# Side-chain replacements in a minibinder against a sulfurtransferase

The starting design is a 70-residue minibinder that rests two helices against a sulfurtransferase from unclassified Gammaproteobacteria. The target sequence may represent one domain of the protein.

Target: MKNKVAFLSLIFISVIALSNMDSFKNPNNDQLSKIKVISVIELNNINQKINSNNLLLDVRTEEEFNLGHIPNAINIPHELLLNNLTTLNKHKEKNIYVYCRSGPRASLVINKLLSNGFNNIIDVEGDFLSWVNAELPIEKPE

Starting design: SLELRLRRLLEEEDAVRAERRRRAPEKAAKPKHPVKSPADRISDAIDNRLGDRAEQLDVAIYFTKEAIAQ

Here is the predicted structure of the unmutated complex.
């Protein structure tokens, strides 16, 4: 009983935080604390070695992607992935690096992926804003 | 109601996305200057605020939809 009361109190706090999500990331996601994180500098170093065993996933809008994105990234907007993951089923065994503009959309997608049997997820720390601030190479469609 | 909240969030998201879309070609057409002017810094701040707000709305919309579905 005592542990359940403390647990419910933590859930209550998390629900309040969720109702205020307009201003910050979801703080109650324990699965995010377990995943691998990579810096934009480290990602840039390995991006020259990206092969068929890796997928770099940009979950921003198509409009954002078309204005500039990380080289070799594949764009699938977060809304589509949160609704249906079947486009990624063939990539479950790959290392999937996920980024958005500043983190919130990527966090939602990462949680969805982890809950659906994707176990090799890497969070790109600082997302596209950090990539741009580090002045790393940007790709654009013609 | 949750449904009314969702509708208001979606309306604001549409407005924010439209303003970001309107500003993107206008900003891309300007010549890049090695030193940013005060006007450029203000413009960048507006774009950052719009981007931050768009992401806040994306999260709020997701959780509001989740709450309705329960």

Binder helix 2 runs across the target's C100–G103 loop and the helix after it, meeting R101 and R105 with acidic side chains and M21, L82 and L108 with aromatic ones. Binder helix 1 lies alongside target E64, L67 and E79.

All structures and binding effects here are computed, not measured, and may be mistaken. Each step is made on, and compared with, the best design so far, called the reference. Replacements are always in the binder.

## Step 1: Y62M

Y62, on helix 2, packs against target L82 and L108. With methionine there, the predicted effect is strongly negative, and the binder cannot be placed reliably. A flexible chain, though hydrophobic, is probably a poor substitute for a broad ring against these leucines.

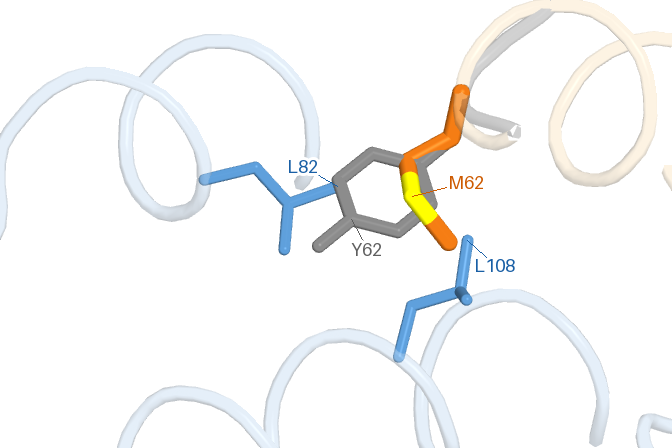
Y62M overlaid on the reference pose near target L82 and L108, with the old side chain gray, the new one orange and target residues blue. In every panel, a dashed line is a polar contact in that particular model; the text follows the consensus of the predictions, so the two can differ.

## Step 2: Q56H/Y62D

Q56, also on helix 2, has no consistent target contact, while Y62 covers the target's leucine pair. The modelled interface deteriorates sharply, leaving no dependable pose. Putting a carboxylate against leucines is a plausible cause, but its effect cannot be separated from that of the histidine.

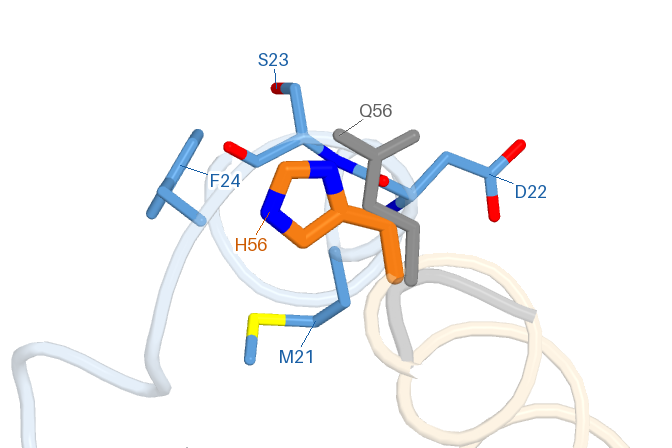
Q56H overlaid on the reference pose near target M21, D22, S23 and F24.

## Step 3: E55Q

E55, on helix 2, forms salt bridges with target R101 and R105, hydrogen-bonds to S102 and the loop backbone, and packs against P104 and both arginines. The replacement brings a large predicted loss, and the binder's position becomes uncertain. Glutamine keeps nearly the same shape, so the missing negative charge is the likely reason.

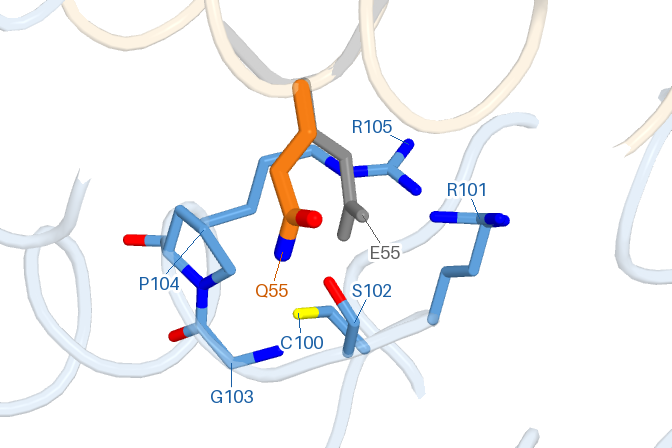
E55Q overlaid on the reference pose beside target C100 through R105.

## Step 4: R17L/D58N

R17, on helix 1, pairs with target E79. D58, on helix 2, pairs with target R105 and touches H78, but also lies near the like-charged E79. The modelled interaction gets much weaker, with no trustworthy placement. Both replacements remove a salt-bridging charge, and either or both could be responsible.

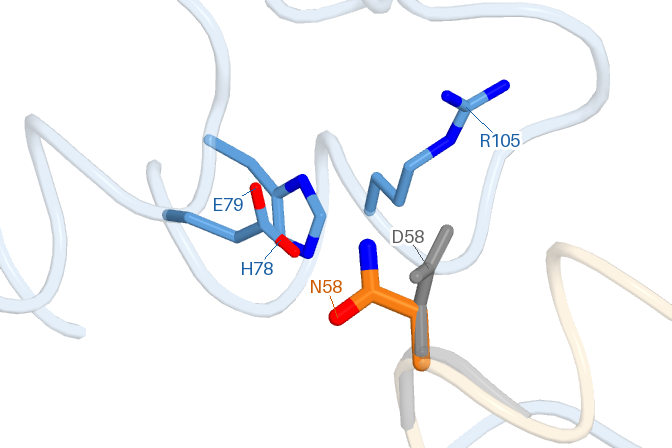
D58N overlaid on the reference pose near target H78, E79 and R105.

## Step 5: F63L

F63, on helix 2, rests against target M21 and L108. The predicted effect of leucine is negative. The binder shifts, and L63 makes no lasting contact. Lost packing may contribute in this design, although the shift makes the cause hard to isolate.

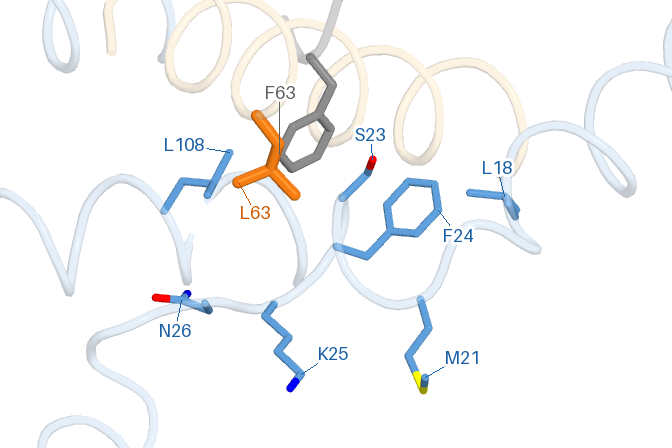
F63L with nearby target residues including M21, F24 and L108.

## Step 6: N48S/F63L

N48, on helix 2, has a backbone hydrogen bond with target R101, and F63 touches target M21 and L108. Together the replacements give a large predicted loss. S48 keeps the hydrogen bond, and L63 again lacks a partner. Binder V59 picks up target L108, while binder A24 leaves target L67. The result is poorer than with F63L alone, suggesting that serine adds a cost here.

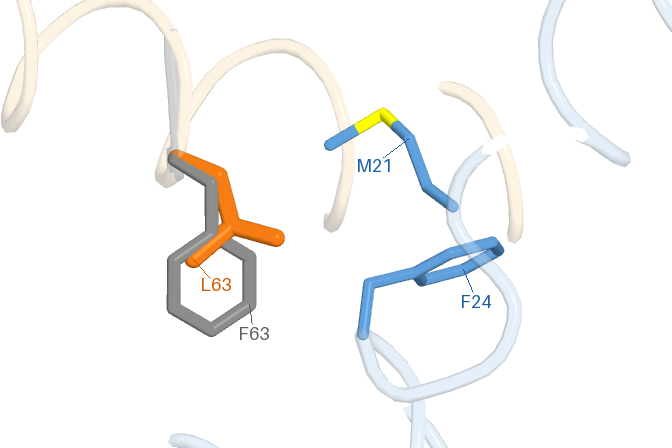
F63L near target M21 and F24, with the reference binder overlaid on the new pose.

## Step 7: G51Y

G51, on helix 2, only grazes target R101. With tyrosine, the modelled interface deteriorates severely and no convincing pose emerges. There is probably too little room for a ring where this helix passes the target loop.

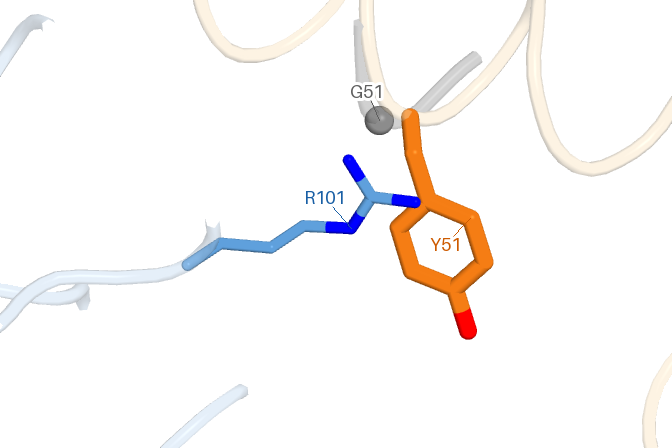
G51Y beside target R101.

## Step 8: G51Q

The same glycine, lightly touching target R101, now becomes glutamine. The predicted effect is strongly negative, and the placement is again unreliable. Even a flexible polar chain appears to crowd this spot, which points to size as the problem.

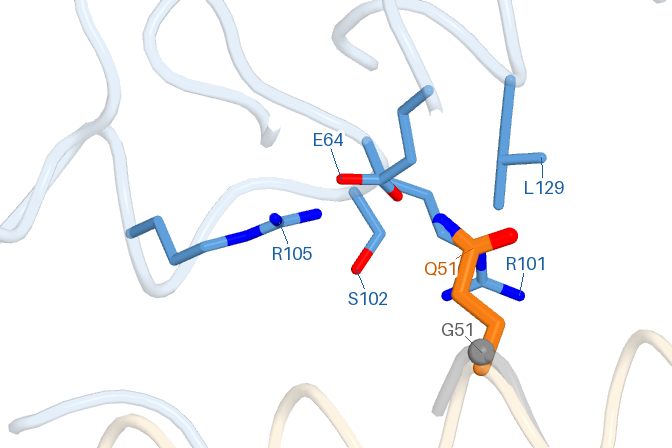
G51Q overlaid on the reference pose among target E64, R101, S102, R105 and L129.

## Step 9: E13R

E13, on helix 1, sits close to another negative charge, target E79. Reversing the binder's charge makes the modelled interaction stronger. R13 forms a salt bridge with E79, presumably turning repulsion into attraction. This variant becomes the reference.

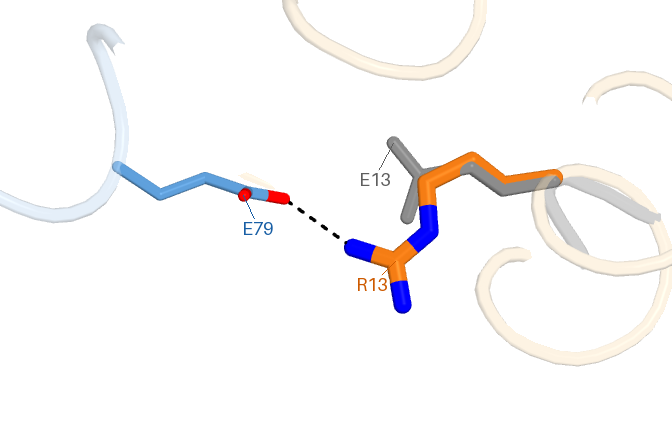
E13R beside target E79, with the previous binder overlaid on the new pose.

## Step 10: P25A

P25, on helix 1, makes no regular contact with the target. Alanine yields a predicted gain and is carried forward. A25 also stays clear of the target, but the pose shifts. The contacts offer no explanation; alanine may simply suit the helix better than proline, which lacks a backbone amide hydrogen.

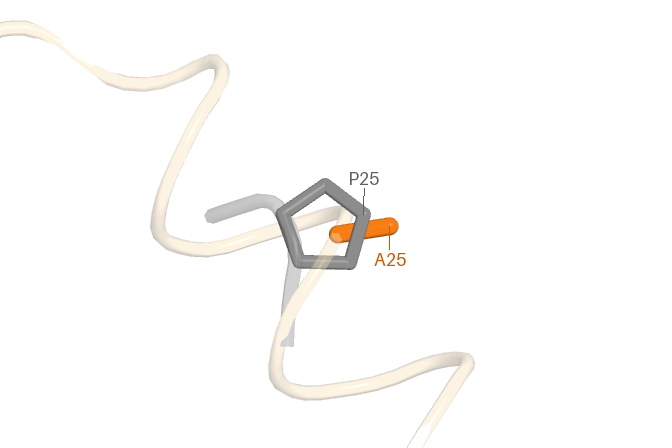
P25A, with the previous binder overlaid on the new pose and no target residue near enough to show.

## Step 11: E55Q

In the updated reference, E55 still pairs with target R101 and R105, touches P104 and hydrogen-bonds to S102. Glutamine again makes the modelled interaction far weaker, without a credible pose. The gains on helix 1 apparently cannot make up for losing this charge.

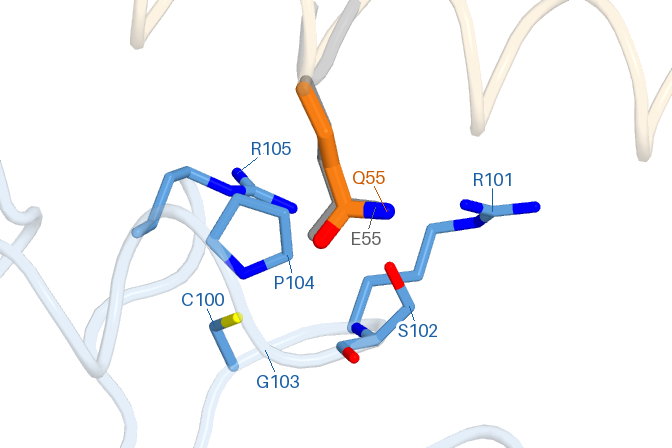
E55Q overlaid on the reference pose at the target's C100–R105 segment.

## Step 12: E55R

Here E55, the partner of target R101 and R105, takes the opposite charge. A large predicted loss follows, and the binder finds no settled position. A longer, positive side chain would be expected to repel both arginines and fit poorly against the loop.

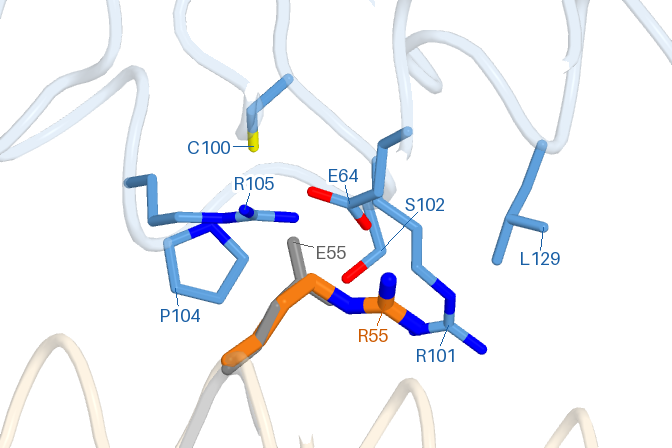
E55R overlaid on the reference pose, with target residues including R101, S102 and R105.

## Step 13: R20K

R20, on helix 1, packs against target E64 and forms a salt bridge with it, despite lying near target R101. The modelled interface deteriorates greatly with lysine. K20 only brushes E64, and the binder moves, with its E55 gaining a hydrogen bond to the target R101 backbone. Positive charge alone seems insufficient; arginine's reach and broad guanidinium group probably matter.

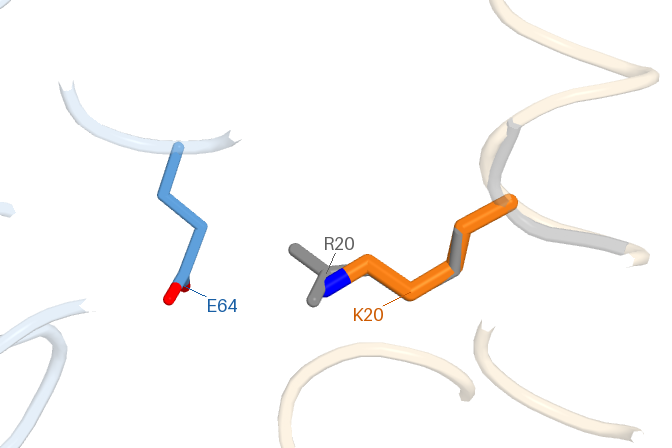
R20K beside target E64, with the reference binder overlaid on the new pose.

## Step 14: D14E/H33K

Neither D14, on helix 1, nor H33, in a binder loop, has a persistent target contact. The predicted effect is positive, and both replacements enter the reference. Neither new residue engages the target, but the pose shifts. Target E79 gains a salt bridge with binder K65 and loses the one with R17, and binder D58 is no longer near its like charge. This rearrangement may explain the gain, which cannot be assigned to either replacement alone.

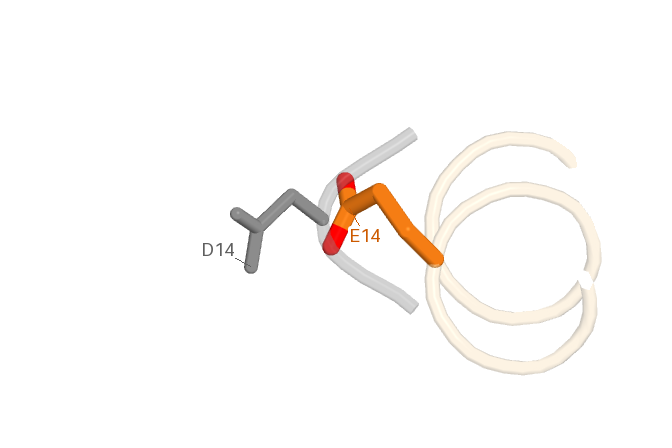
D14E, with no target residue near enough to show.

## Step 15: Y62L

Y62 still lies against target L82 and L108. With leucine, the modelled interaction gets much weaker. L62 touches both leucines, so a missing partner does not explain the result. Taken with the methionine variant, it suggests that the ring's area and shape matter beyond hydrophobicity.

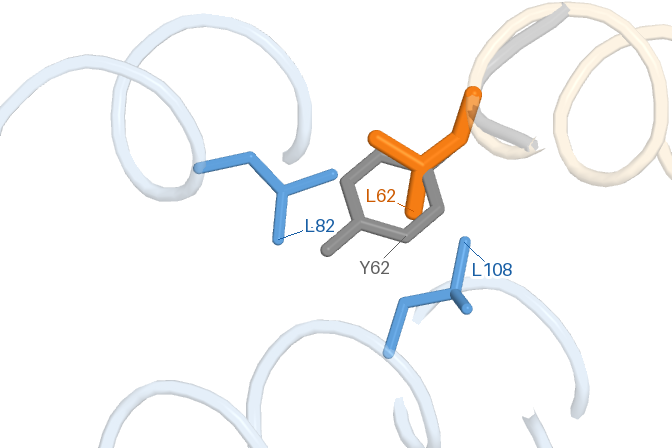
Y62L near target L82 and L108, with the reference binder overlaid on the new pose.

## Step 16: Q56E/F63I

In the current reference, Q56 touches target M21, and F63 touches target F24 and L108. The predicted effect is roughly neutral, and the reference is retained. Neither E56 nor I63 holds a target contact. This packing thus seems dispensable here, unlike what F63L suggested earlier; the changed reference, the different side chain or compensation by E56 could account for the difference.

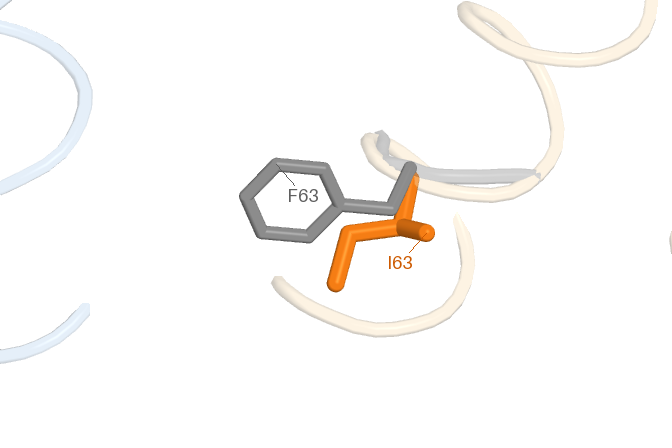
F63I, with the reference binder overlaid on the new pose and no target residue near enough to show.

## Step 17: R17Q

R17 now makes only glancing contact with target T61. Glutamine produces a predicted loss. Q17 grazes T61 too, but binder K65 loses its salt bridge with target E79, and binder D58 is again close to that acid. R17 may therefore help indirectly, by maintaining the arrangement of charges around E79.

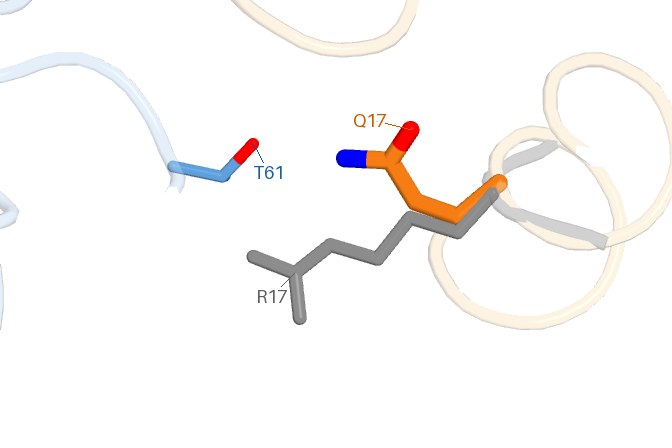
R17Q near target T61, with the reference binder overlaid on the new pose.

## Step 18: R20M/E55G

R20 pairs with target E64, while E55 engages target R101, S102 and R105. The modelled interface deteriorates sharply. In a shifted pose, M20 rests against R101, G55 scarcely reaches target P104, and binder D52 loses its salt bridge with R101. Both positions proved sensitive individually, so both replacements may contribute.

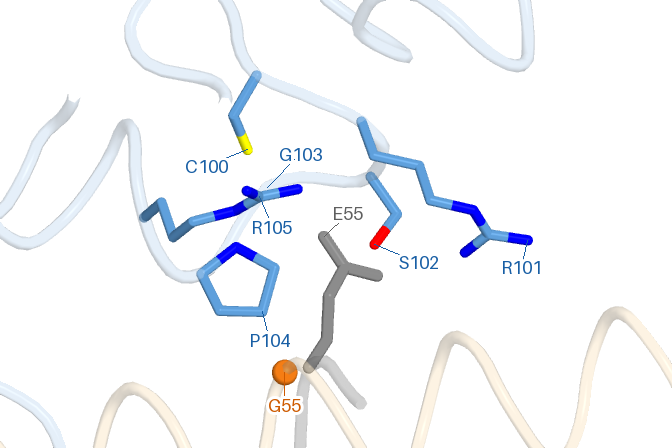
E55G beside target C100 through R105.

## The final design

The best design overall carries E13R/D14E/P25A/H33K. Its interface is confidently modelled and represents a large predicted gain over the start.

Final design: SLELRLRRLLEEREAVRAERRRRAAEKAAKPKKPVKSPADRISDAIDNRLGDRAEQLDVAIYFTKEAIAQ

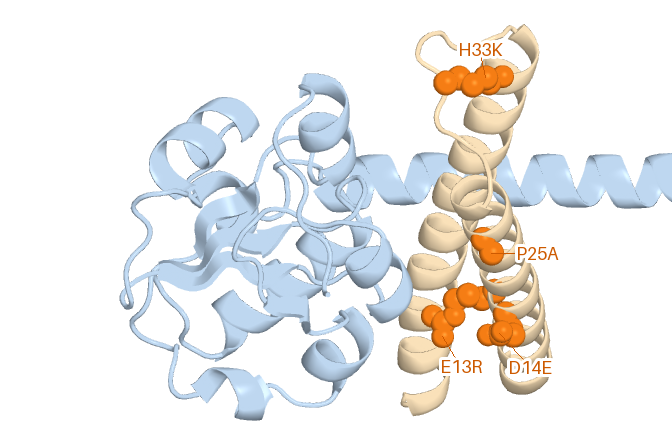
The final complex, with the target pale blue, the binder pale orange and side chains that differ from the start as orange spheres.

## What this target wants from a binder

The predictions favor an acidic face on helix 2, centred on binder E55, which meets target R101, S102 and R105. Binder D52 and D58 flank it with salt bridges to those arginines, and N48 hydrogen-bonds to R101, though none of these was replaced alone. Binder position 51 is best left as glycine among the residues tried, and position 62 as tyrosine against target L82 and L108. Binder F63 adds hydrophobic packing whose value appears to depend on context.

Opposite the target's acids, the models favor positive side chains, particularly binder R20 at target E64 and R13 at target E79. Binder R21 and K65 also pair with target E63 and E79, respectively, and R17 is worth keeping despite its slight direct contact. Alanine is preferred to proline at binder position 25.

The predictions argue against neutralizing or reversing binder E55, adding bulk at 51, removing the ring at 62, substituting even lysine at 20, or facing target E79 with an acid at 13.